User: The target is a YbjN domain-containing protein from Actinomycetes.

Target sequence: MSAVEVLRAYLVDNEIEHEEIGETSFSLTLPGEKKLQTPVRLDVGSHALGVHAFVCRNPDENHARVYRWLLERNLRMYAVSFAVDRTGDIYLEARLPLSAVEPDELDRILGSVLANADESFNAILELGFASSIRKEWEWRISRGESTRNLEAFRGWLEA

Starting minibinder: MRYNAKERRKRVQKTILKLVKNGELEQYANLNKMSGSELDPSLVIKLIKEKDFKKLRDELKKIYGSGKLADAIVKELKKYFNQ

In silico complex, binder last:
């Protein structure tokens, strides 16, 4: 079977809803608990399957700290890496040789994308969107409203 | 770590229902919008208030790319509001 056929069968068999784009590309969305949606593009090339997951738009601030955090995280992730594109948007990226395109590895790659996108969400927001988070925290405190959506940042916000 | 679509849909369904019950869905969705998500929390919340479950299902499917997840969320919301 071709890599495209293997990937299509895997997605169908595992009830992973997707959209086919042209003859060799797939689009899907991974639902998370912190990062509620992670759009994923899968591109079957002549030598490799490319995996491209959108993590975050260009952060507002603290770019050097964000990039350092991403690079250090890259050391411990299975088969994927954080990357920054020309516009400053943050992605998780992988390239899988076509010979490795099979159900078990596809499971591991998608699991890695979802886990790392979801687990990195708060850290990226704390570093790259710090001013916006602090403004919302202060506004909610001043109004006596729930700050539960910001609990992950409480230690930093109250420091 | 392996991806399991059915288990993932179940976990996310529980999270969304909890946020709706607590009145906190917009707050969490706005954090996602801050990071560049195309989620429109105002539309989803409006559709929940109006109990327009057909349009809500369609909007959730757009957001998650999953009719199954959208159906599961709508089913639980219908149950919640019919009590």
């Amino acid at each position: 079977m071709s890599a495209v056929e293997v990937l299509r069968a895997y997605l169908v068999d595992n009830e992973i809803e997707h959209e086919e784009i042209g003859e060799t590309s797939f689009s899907l969305t991974l639902p998370g608990e912190k990062k509620l949606q992670t759009p994923v593009r899968l591109d079957v090339g002549s030598h490799a399957l490319g995996v491209h997951a959108f993590v975050c738009r260009n952060p507002d601030e603290n770019h050097a700290r964000v990039y350092r955090w991403l690079l250090e995280r890259n050391l411990r992730m299975y088969a994927v890496s954080f990357a920054v594109d020309r516009t400053g948007d943050i992605y998780l990226e992988a390239r899988l040789p076509l010979s490795a395109v099979e159900p078990d590895e596809l499971d591991r790659i998608l699991g890695s994308v979802l886990a790392n996108a979801d687990e990195s969400f708060n850290a990226i927001l704390e570093l790259g969107f710090a001013s916006s988070i602090r403004k919302e925290w202060e506004w909610r405190i001043s109004r006596g409203e729930s700050t539960r959506n910001l609990e992950a940042f409480r230690g930093w916000l109250e420091a | 770590m392996r991806y399991n679509a059915k288990e993932r849909r179940k976990r996310v369904q529980k999270t969304i229902l909890k946020l709706v019950k607590n009145g906190e869905l917009e707050q969490y969705a706005n954090l996602n919008k801050m990071s560049g998500s195309e989620l429109d929390p105002s539309l989803v919340i409006k559709l929940i208030k109006e109990k327009d479950f057909k349009k809500l299902r369609d909007e959730l499917k757009k957001i998650y790319g999953s009719g199954k997840l959208a159906d599961a969320i709508v089913k639980e919301l219908k149950k919640y509001f019919n009590q």

Expert: Every structure and binding outcome discussed here is a computational prediction, not a measurement.

User: What happens with Val12 to Glu, in the binder's first helix?

Expert: Predicted binding is weaker. Valine rests against the target's Pro31 and Gly32. Glutamate keeps those contacts and hydrogen-bonds to the backbone of target Glu33, but it also brings two negative charges together, which probably costs more than the bond returns.

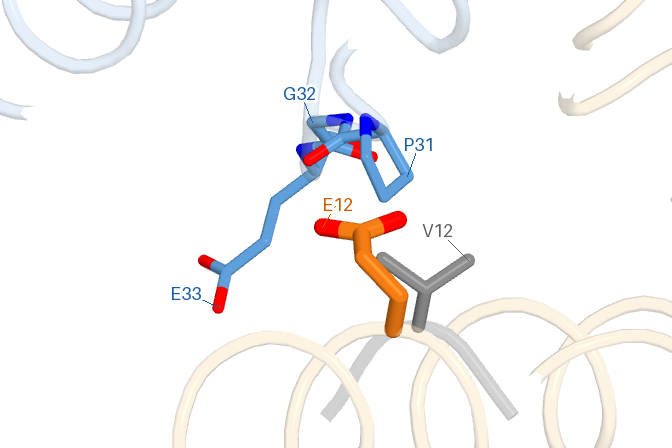
Val12 to Glu beside target Pro31, Gly32 and Glu33, with the old side chain gray, the new one orange and target residues blue. The close-ups each come from a single predicted structure, whose polar contacts are dashed; the text goes by what most predictions agree on, which may be fewer bonds.

User: And Ser35 to Ala, in the binder's second helix?

Expert: The swap is expected to help, and this design becomes the incumbent. Both residues form a backbone hydrogen bond with target Arg57, and alanine adds contact with target Phe121. These largely nonpolar surroundings may suit serine's hydroxyl poorly.

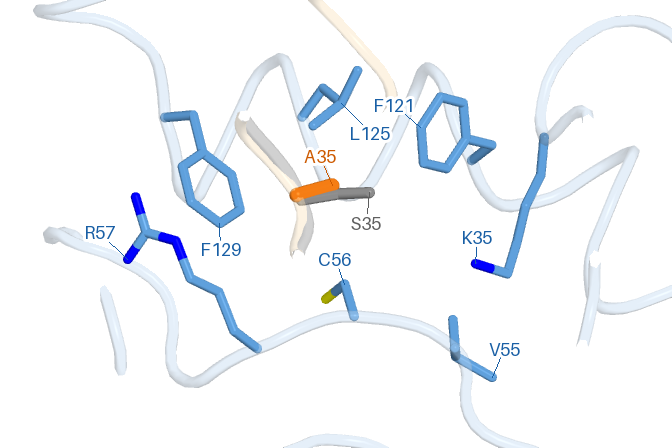
Ser35 to Ala near target Arg57, Phe121, Leu125 and Phe129.

User: What about Asn32 to Trp, in the same helix?

Expert: Predicted binding is much weaker. Asparagine hydrogen-bonds to the target backbone at Lys34 and Leu36. Tryptophan still touches Leu36 and Phe121 but keeps only the Lys34 bond, and binder Ile63 loses its bond to target Gln37. A compact amide seems to fit this loop better than a bulky ring.

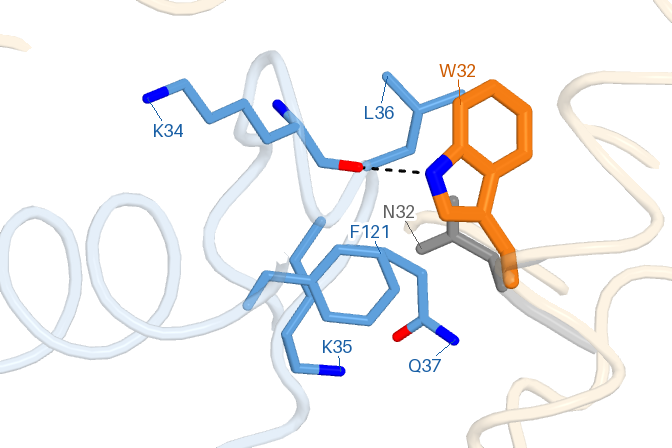
Asn32 to Trp beside target Lys34, Leu36, Gln37 and Phe121.

User: How does Ala5 to Tyr fare, in the binder's first helix?

Expert: It is expected to hurt. Alanine only grazes the target, whereas tyrosine takes over the patch of target Ile16, Leu30, Leu110 and Leu114 that binder Tyr3 occupied. Tyr3 shifts, and binder Arg2 loses its salt bridge to target Asp104. The two tyrosines apparently compete for one site.

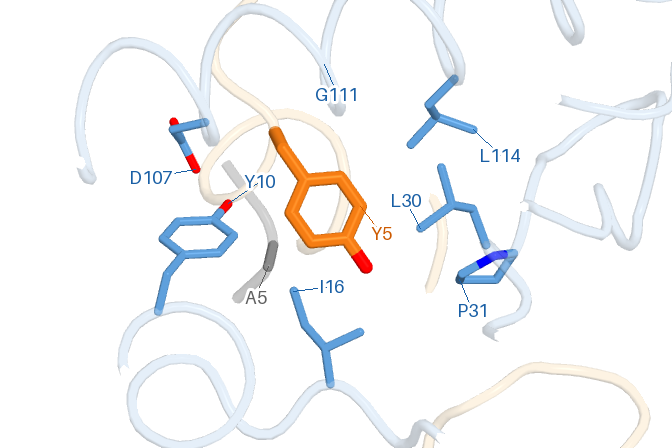
Ala5 to Tyr near target Ile16, Leu30, Asp107 and Leu114, with the old binder overlaid on the new pose.

User: What does Arg2 to Leu do, in the binder's opening loop?

Expert: Predicted binding is about the same, so the incumbent stays. Arginine forms salt bridges with target Asp104 and Asp107 but sits near the positive Arg108. Leucine touches Asp107 and Arg108 without any charge, so the lost attraction and repulsion may roughly cancel.

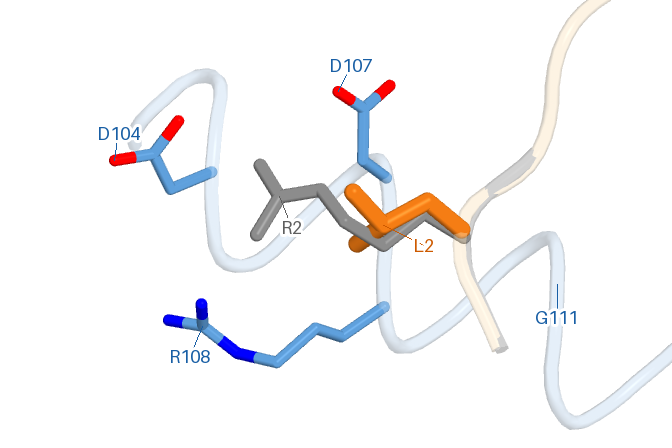
Arg2 to Leu beside target Asp104, Asp107 and Arg108.

User: And Ala29 to Ser, in the binder's second helix?

Expert: Predicted binding weakens. Either residue only brushes target Leu36, so the direct contacts do not explain it. Binder Thr15 loses a hydrogen bond to target Glu33, and serine's lower preference for helices might contribute.

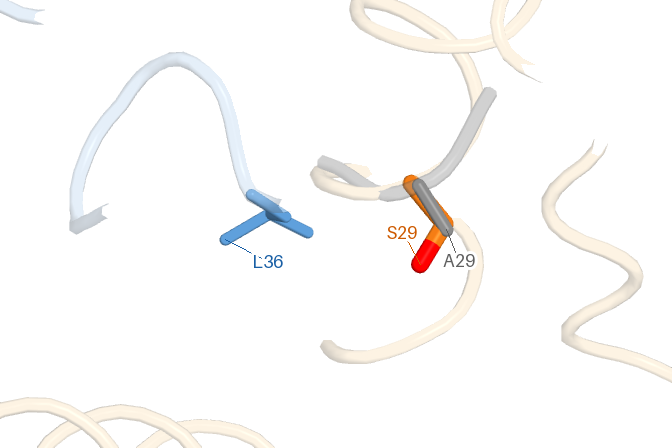
Ala29 to Ser near target Leu36.

User: What about binder Val12 to Gly?

Expert: This is expected to hurt. Without a side chain, the position scarcely reaches target Pro31 and Gly32, and the binder's opening residues rearrange, breaking Arg2's salt bridge to target Asp104. Together with the glutamate round, this suggests the spot wants modest, uncharged bulk.

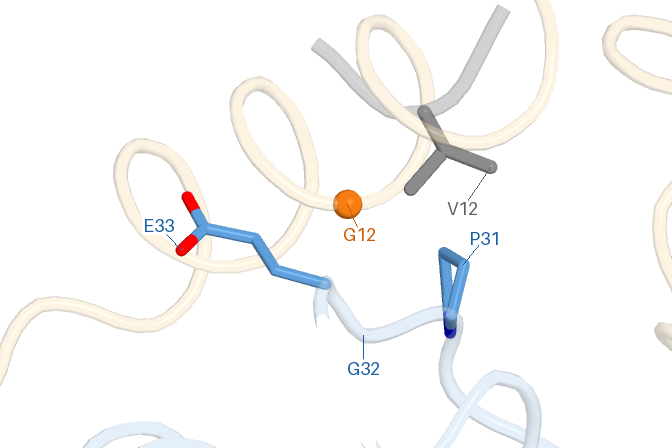
Val12 to Gly beside target Pro31, Gly32 and Glu33.

User: How does Tyr3 to Ile do, in the binder's opening loop?

Expert: It is expected to hurt badly. Tyrosine lies against target Ile16, Leu30, Leu110 and Leu114, with a backbone hydrogen bond to Asp107. Isoleucine gives all that up and settles by target Gly111 and Ser112. Being hydrophobic is apparently not enough, and the ring's reach and shape probably matter.

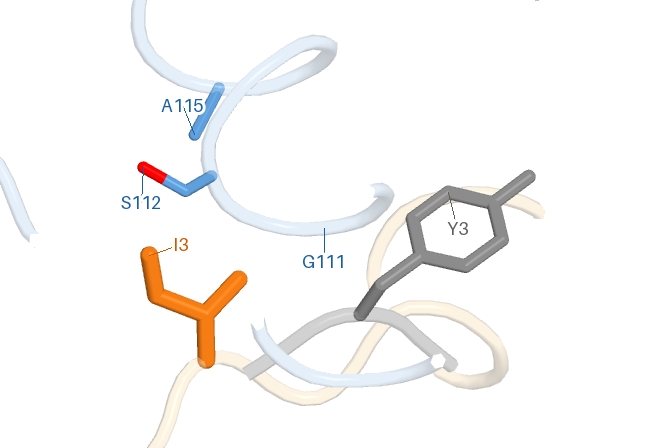
Tyr3 to Ile near target Gly111, Ser112 and Ala115, with the old binder overlaid on the new pose.

User: And Arg9 to His, in the binder's first helix?

Expert: Predicted binding hardly moves, and the swap is not kept. Arginine makes a salt bridge with target Glu15 and a hydrogen bond to its backbone, while histidine only skims target Glu17 and Pro31. The Glu15 pairing therefore looks dispensable.

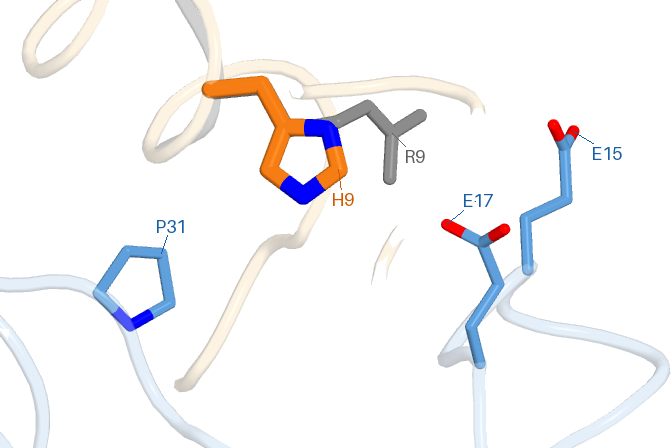
Arg9 to His near target Glu15, Glu17 and Pro31.

User: What about Glu24 to Ile in the binder's second helix, with Gly36 to Ala in the following loop?

Expert: Together they weaken predicted binding. Isoleucine still touches target Arg148 but cannot form glutamate's salt bridge with it. Position 36 makes only glancing contact with target Phe54 either way. The lost charge pair is a plausible cause, though restricting a flexible glycine could also matter.

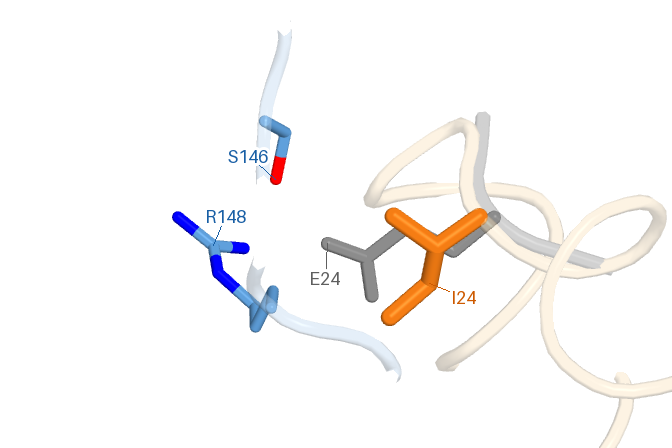
Glu24 to Ile beside target Ser146 and Arg148.

User: What happens with binder Ala35 to Leu?

Expert: Predicted binding is essentially unchanged, so alanine stays. Leucine keeps the backbone bond to target Arg57 and the Phe121 contact, and also reaches Cys56, Leu125 and Phe129. There seems to be room for it, but more contact brings no evident gain.

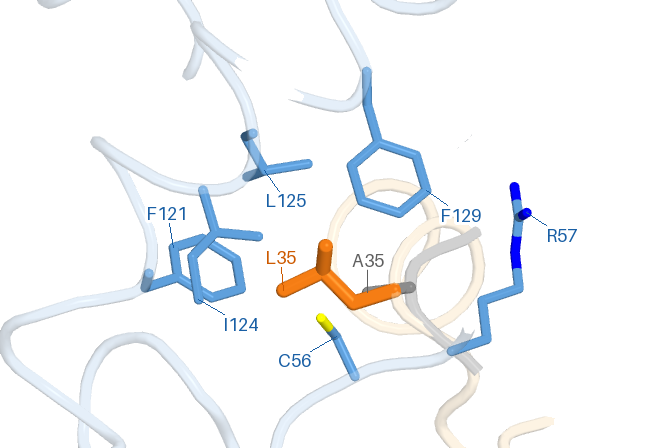
Ala35 to Leu among target Cys56, Phe121, Leu125 and Phe129.

User: And binder Ala35 to Trp?

Expert: Predicted binding is far weaker. The Arg57 bond survives, but the ring leaves target Phe121 for Leu125, Phe129, Ser132 and Ile133. Binder Met34 loses contact with Phe129, and binder Ile63 loses its bond to target Gln37. Tryptophan is probably too large, disturbing its neighbors.

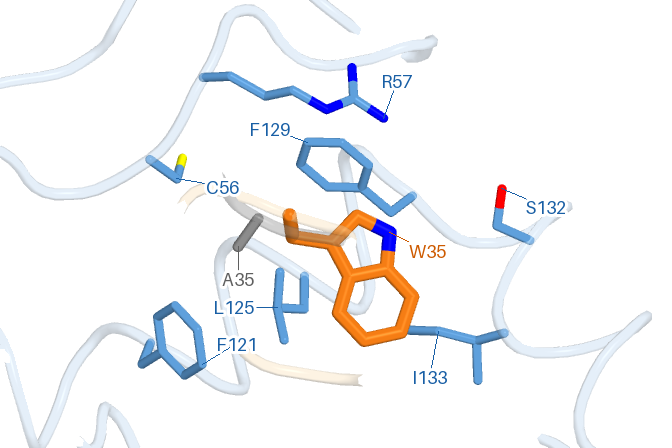
Ala35 to Trp among target Phe121, Leu125, Phe129, Ser132 and Ile133.

User: How about binder Tyr3 to Phe, together with Arg8 to Glu in the first helix?

Expert: The pair is expected to hurt. Phenylalanine preserves tyrosine's hydrophobic contacts and its backbone bond to target Asp107. Glutamate still touches target Leu114 but loses arginine's Pro31 contact and Glu33 salt bridge. That makes the charge reversal the likelier cause, although neither swap is tested alone.

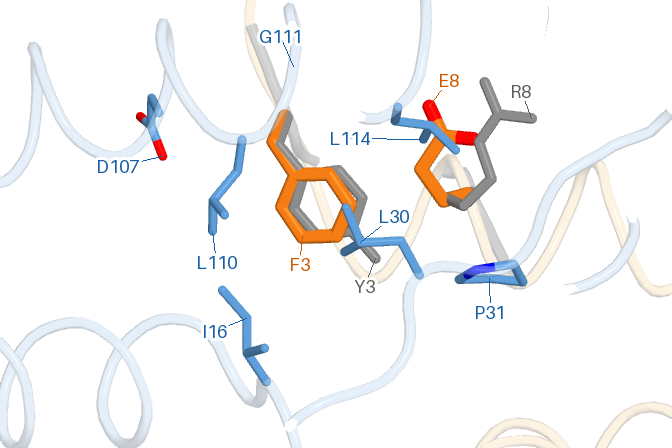
Tyr3 to Phe and Arg8 to Glu near target Ile16, Leu30, Pro31, Asp107 and Leu114.

User: What does Gly67 to Arg do, in the binder's fifth helix?

Expert: It makes no real difference to predicted binding and is not carried forward. Both residues hydrogen-bond to target Glu17 through their own backbone, which needs no particular side chain. Arginine forms no salt bridge with that glutamate.

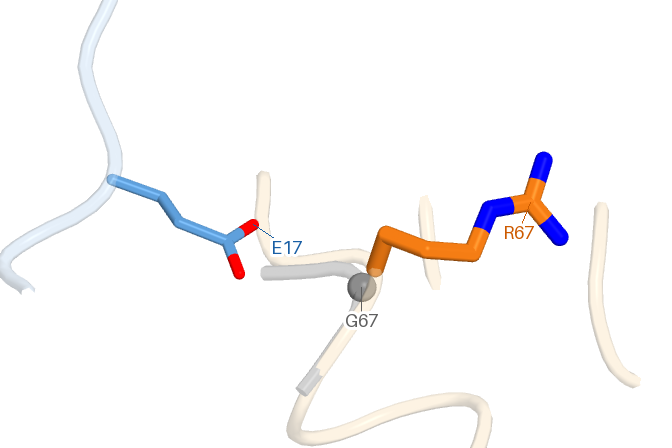
Gly67 to Arg beside target Glu17.

User: And Glu24 to Asp with Leu31 to Ser, both in the binder's second helix?

Expert: Predicted binding is weaker. Aspartate retains the salt bridge to target Arg148, though it no longer nestles against that residue. Serine gives up leucine's contacts with target Leu125, Asn149 and Leu150. Losing that nonpolar bulk may be the main cost, but the two effects cannot be separated.

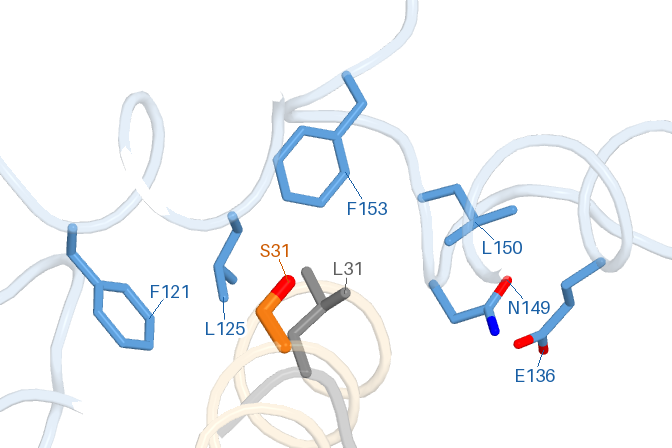
Leu31 to Ser near target Phe121, Leu125, Asn149 and Leu150.

User: What about binder Ala5 to Pro, with Ser37 to Ala in the loop after the second helix?

Expert: Predicted binding is stronger, making this the new incumbent. Proline rests on target Ile16 and Ala37 on target Gln37, where the old residues made only faint contact. Binder Arg9 loses its bonds to target Glu15. Proline might also steady the start of its helix without crowding Tyr3, but the gain belongs to the pair.

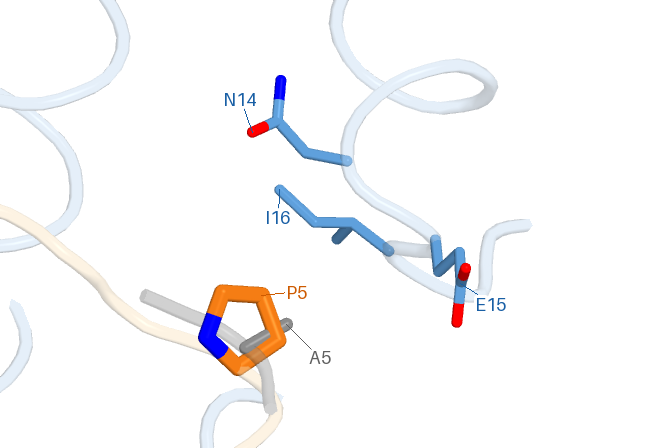
Ala5 to Pro beside target Asn14, Glu15 and Ile16.

User: How does binder Ala35 to Gly fare, with Glu38 to Arg in the adjoining loop?

Expert: Predicted binding stays level, and the incumbent stands. Glycine loses the contact with target Phe121, while binder Met34 gains contacts with target Ser132 and Ile133. The backbone bonds from position 35 to target Arg57 and from 38 to target Gln37 persist. Unless the changes offset each other, touching Phe121 from here is not essential.

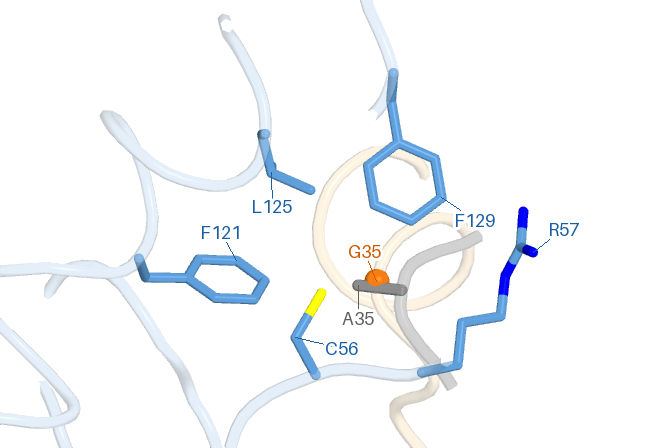
Ala35 to Gly near target Arg57, Phe121, Leu125 and Phe129.

User: And binder Arg8 to Gln with Glu38 to Asn?

Expert: The expected effect is neutral, so neither is kept. Glutamine loses the salt bridge to target Glu33 but hydrogen-bonds to Pro31's backbone and still touches Pro31 and Leu114. Asparagine keeps the backbone bond to target Gln37. Position 8 thus seems able to do without a positive charge.

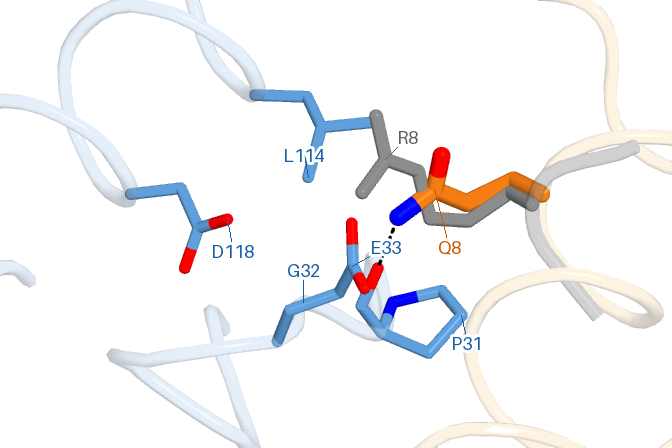
Arg8 to Gln near target Pro31, Glu33 and Leu114.

User: Which design is best overall?

Expert: It is the incumbent carrying Ser35 to Ala, Ala5 to Pro and Ser37 to Ala. Its predicted binding is much stronger than the starting design's, and its interface is modelled with confidence.

Final sequence: MRYNPKERRKRVQKTILKLVKNGELEQYANLNKMAGAELDPSLVIKLIKEKDFKKLRDELKKIYGSGKLADAIVKELKKYFNQ

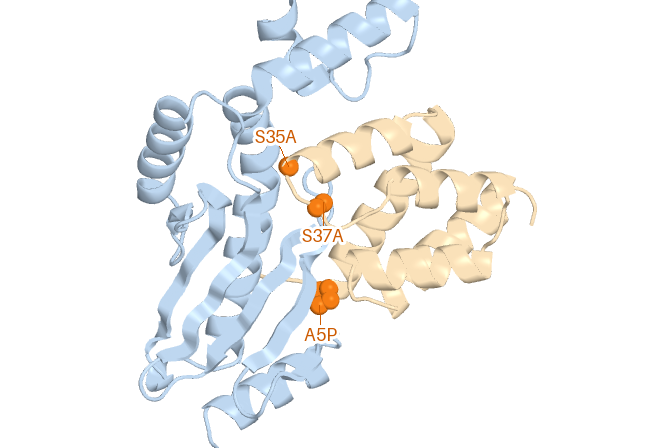
The whole final complex, with the target pale blue, the binder pale orange and side chains that differ from the start as orange spheres.

User: What does this target want from a binder?

Expert: The predictions favor an aromatic ring at binder position 3, against target Ile16, Leu30, Leu110 and Leu114, and a modest nonpolar residue like Val12 against target Pro31 and Gly32. They favor Asn32 for bonding to the target backbone at Lys34 and Leu36, and alanine at 35 near target Phe121, with leucine tolerated.

Paired swaps give more tentative support to binder Pro5 and Ala37, arginine or glutamine at 8, Glu24 facing target Arg148, and Leu31 against target Leu150. The side chains at binder positions 2, 9, 38 and 67 appear more forgiving.

The predictions argue against acidic residues near target Glu33, tryptophan at binder position 32 or 35, a competing tyrosine at 5, isoleucine at 3, glycine at 12, and serine at 29 or 35.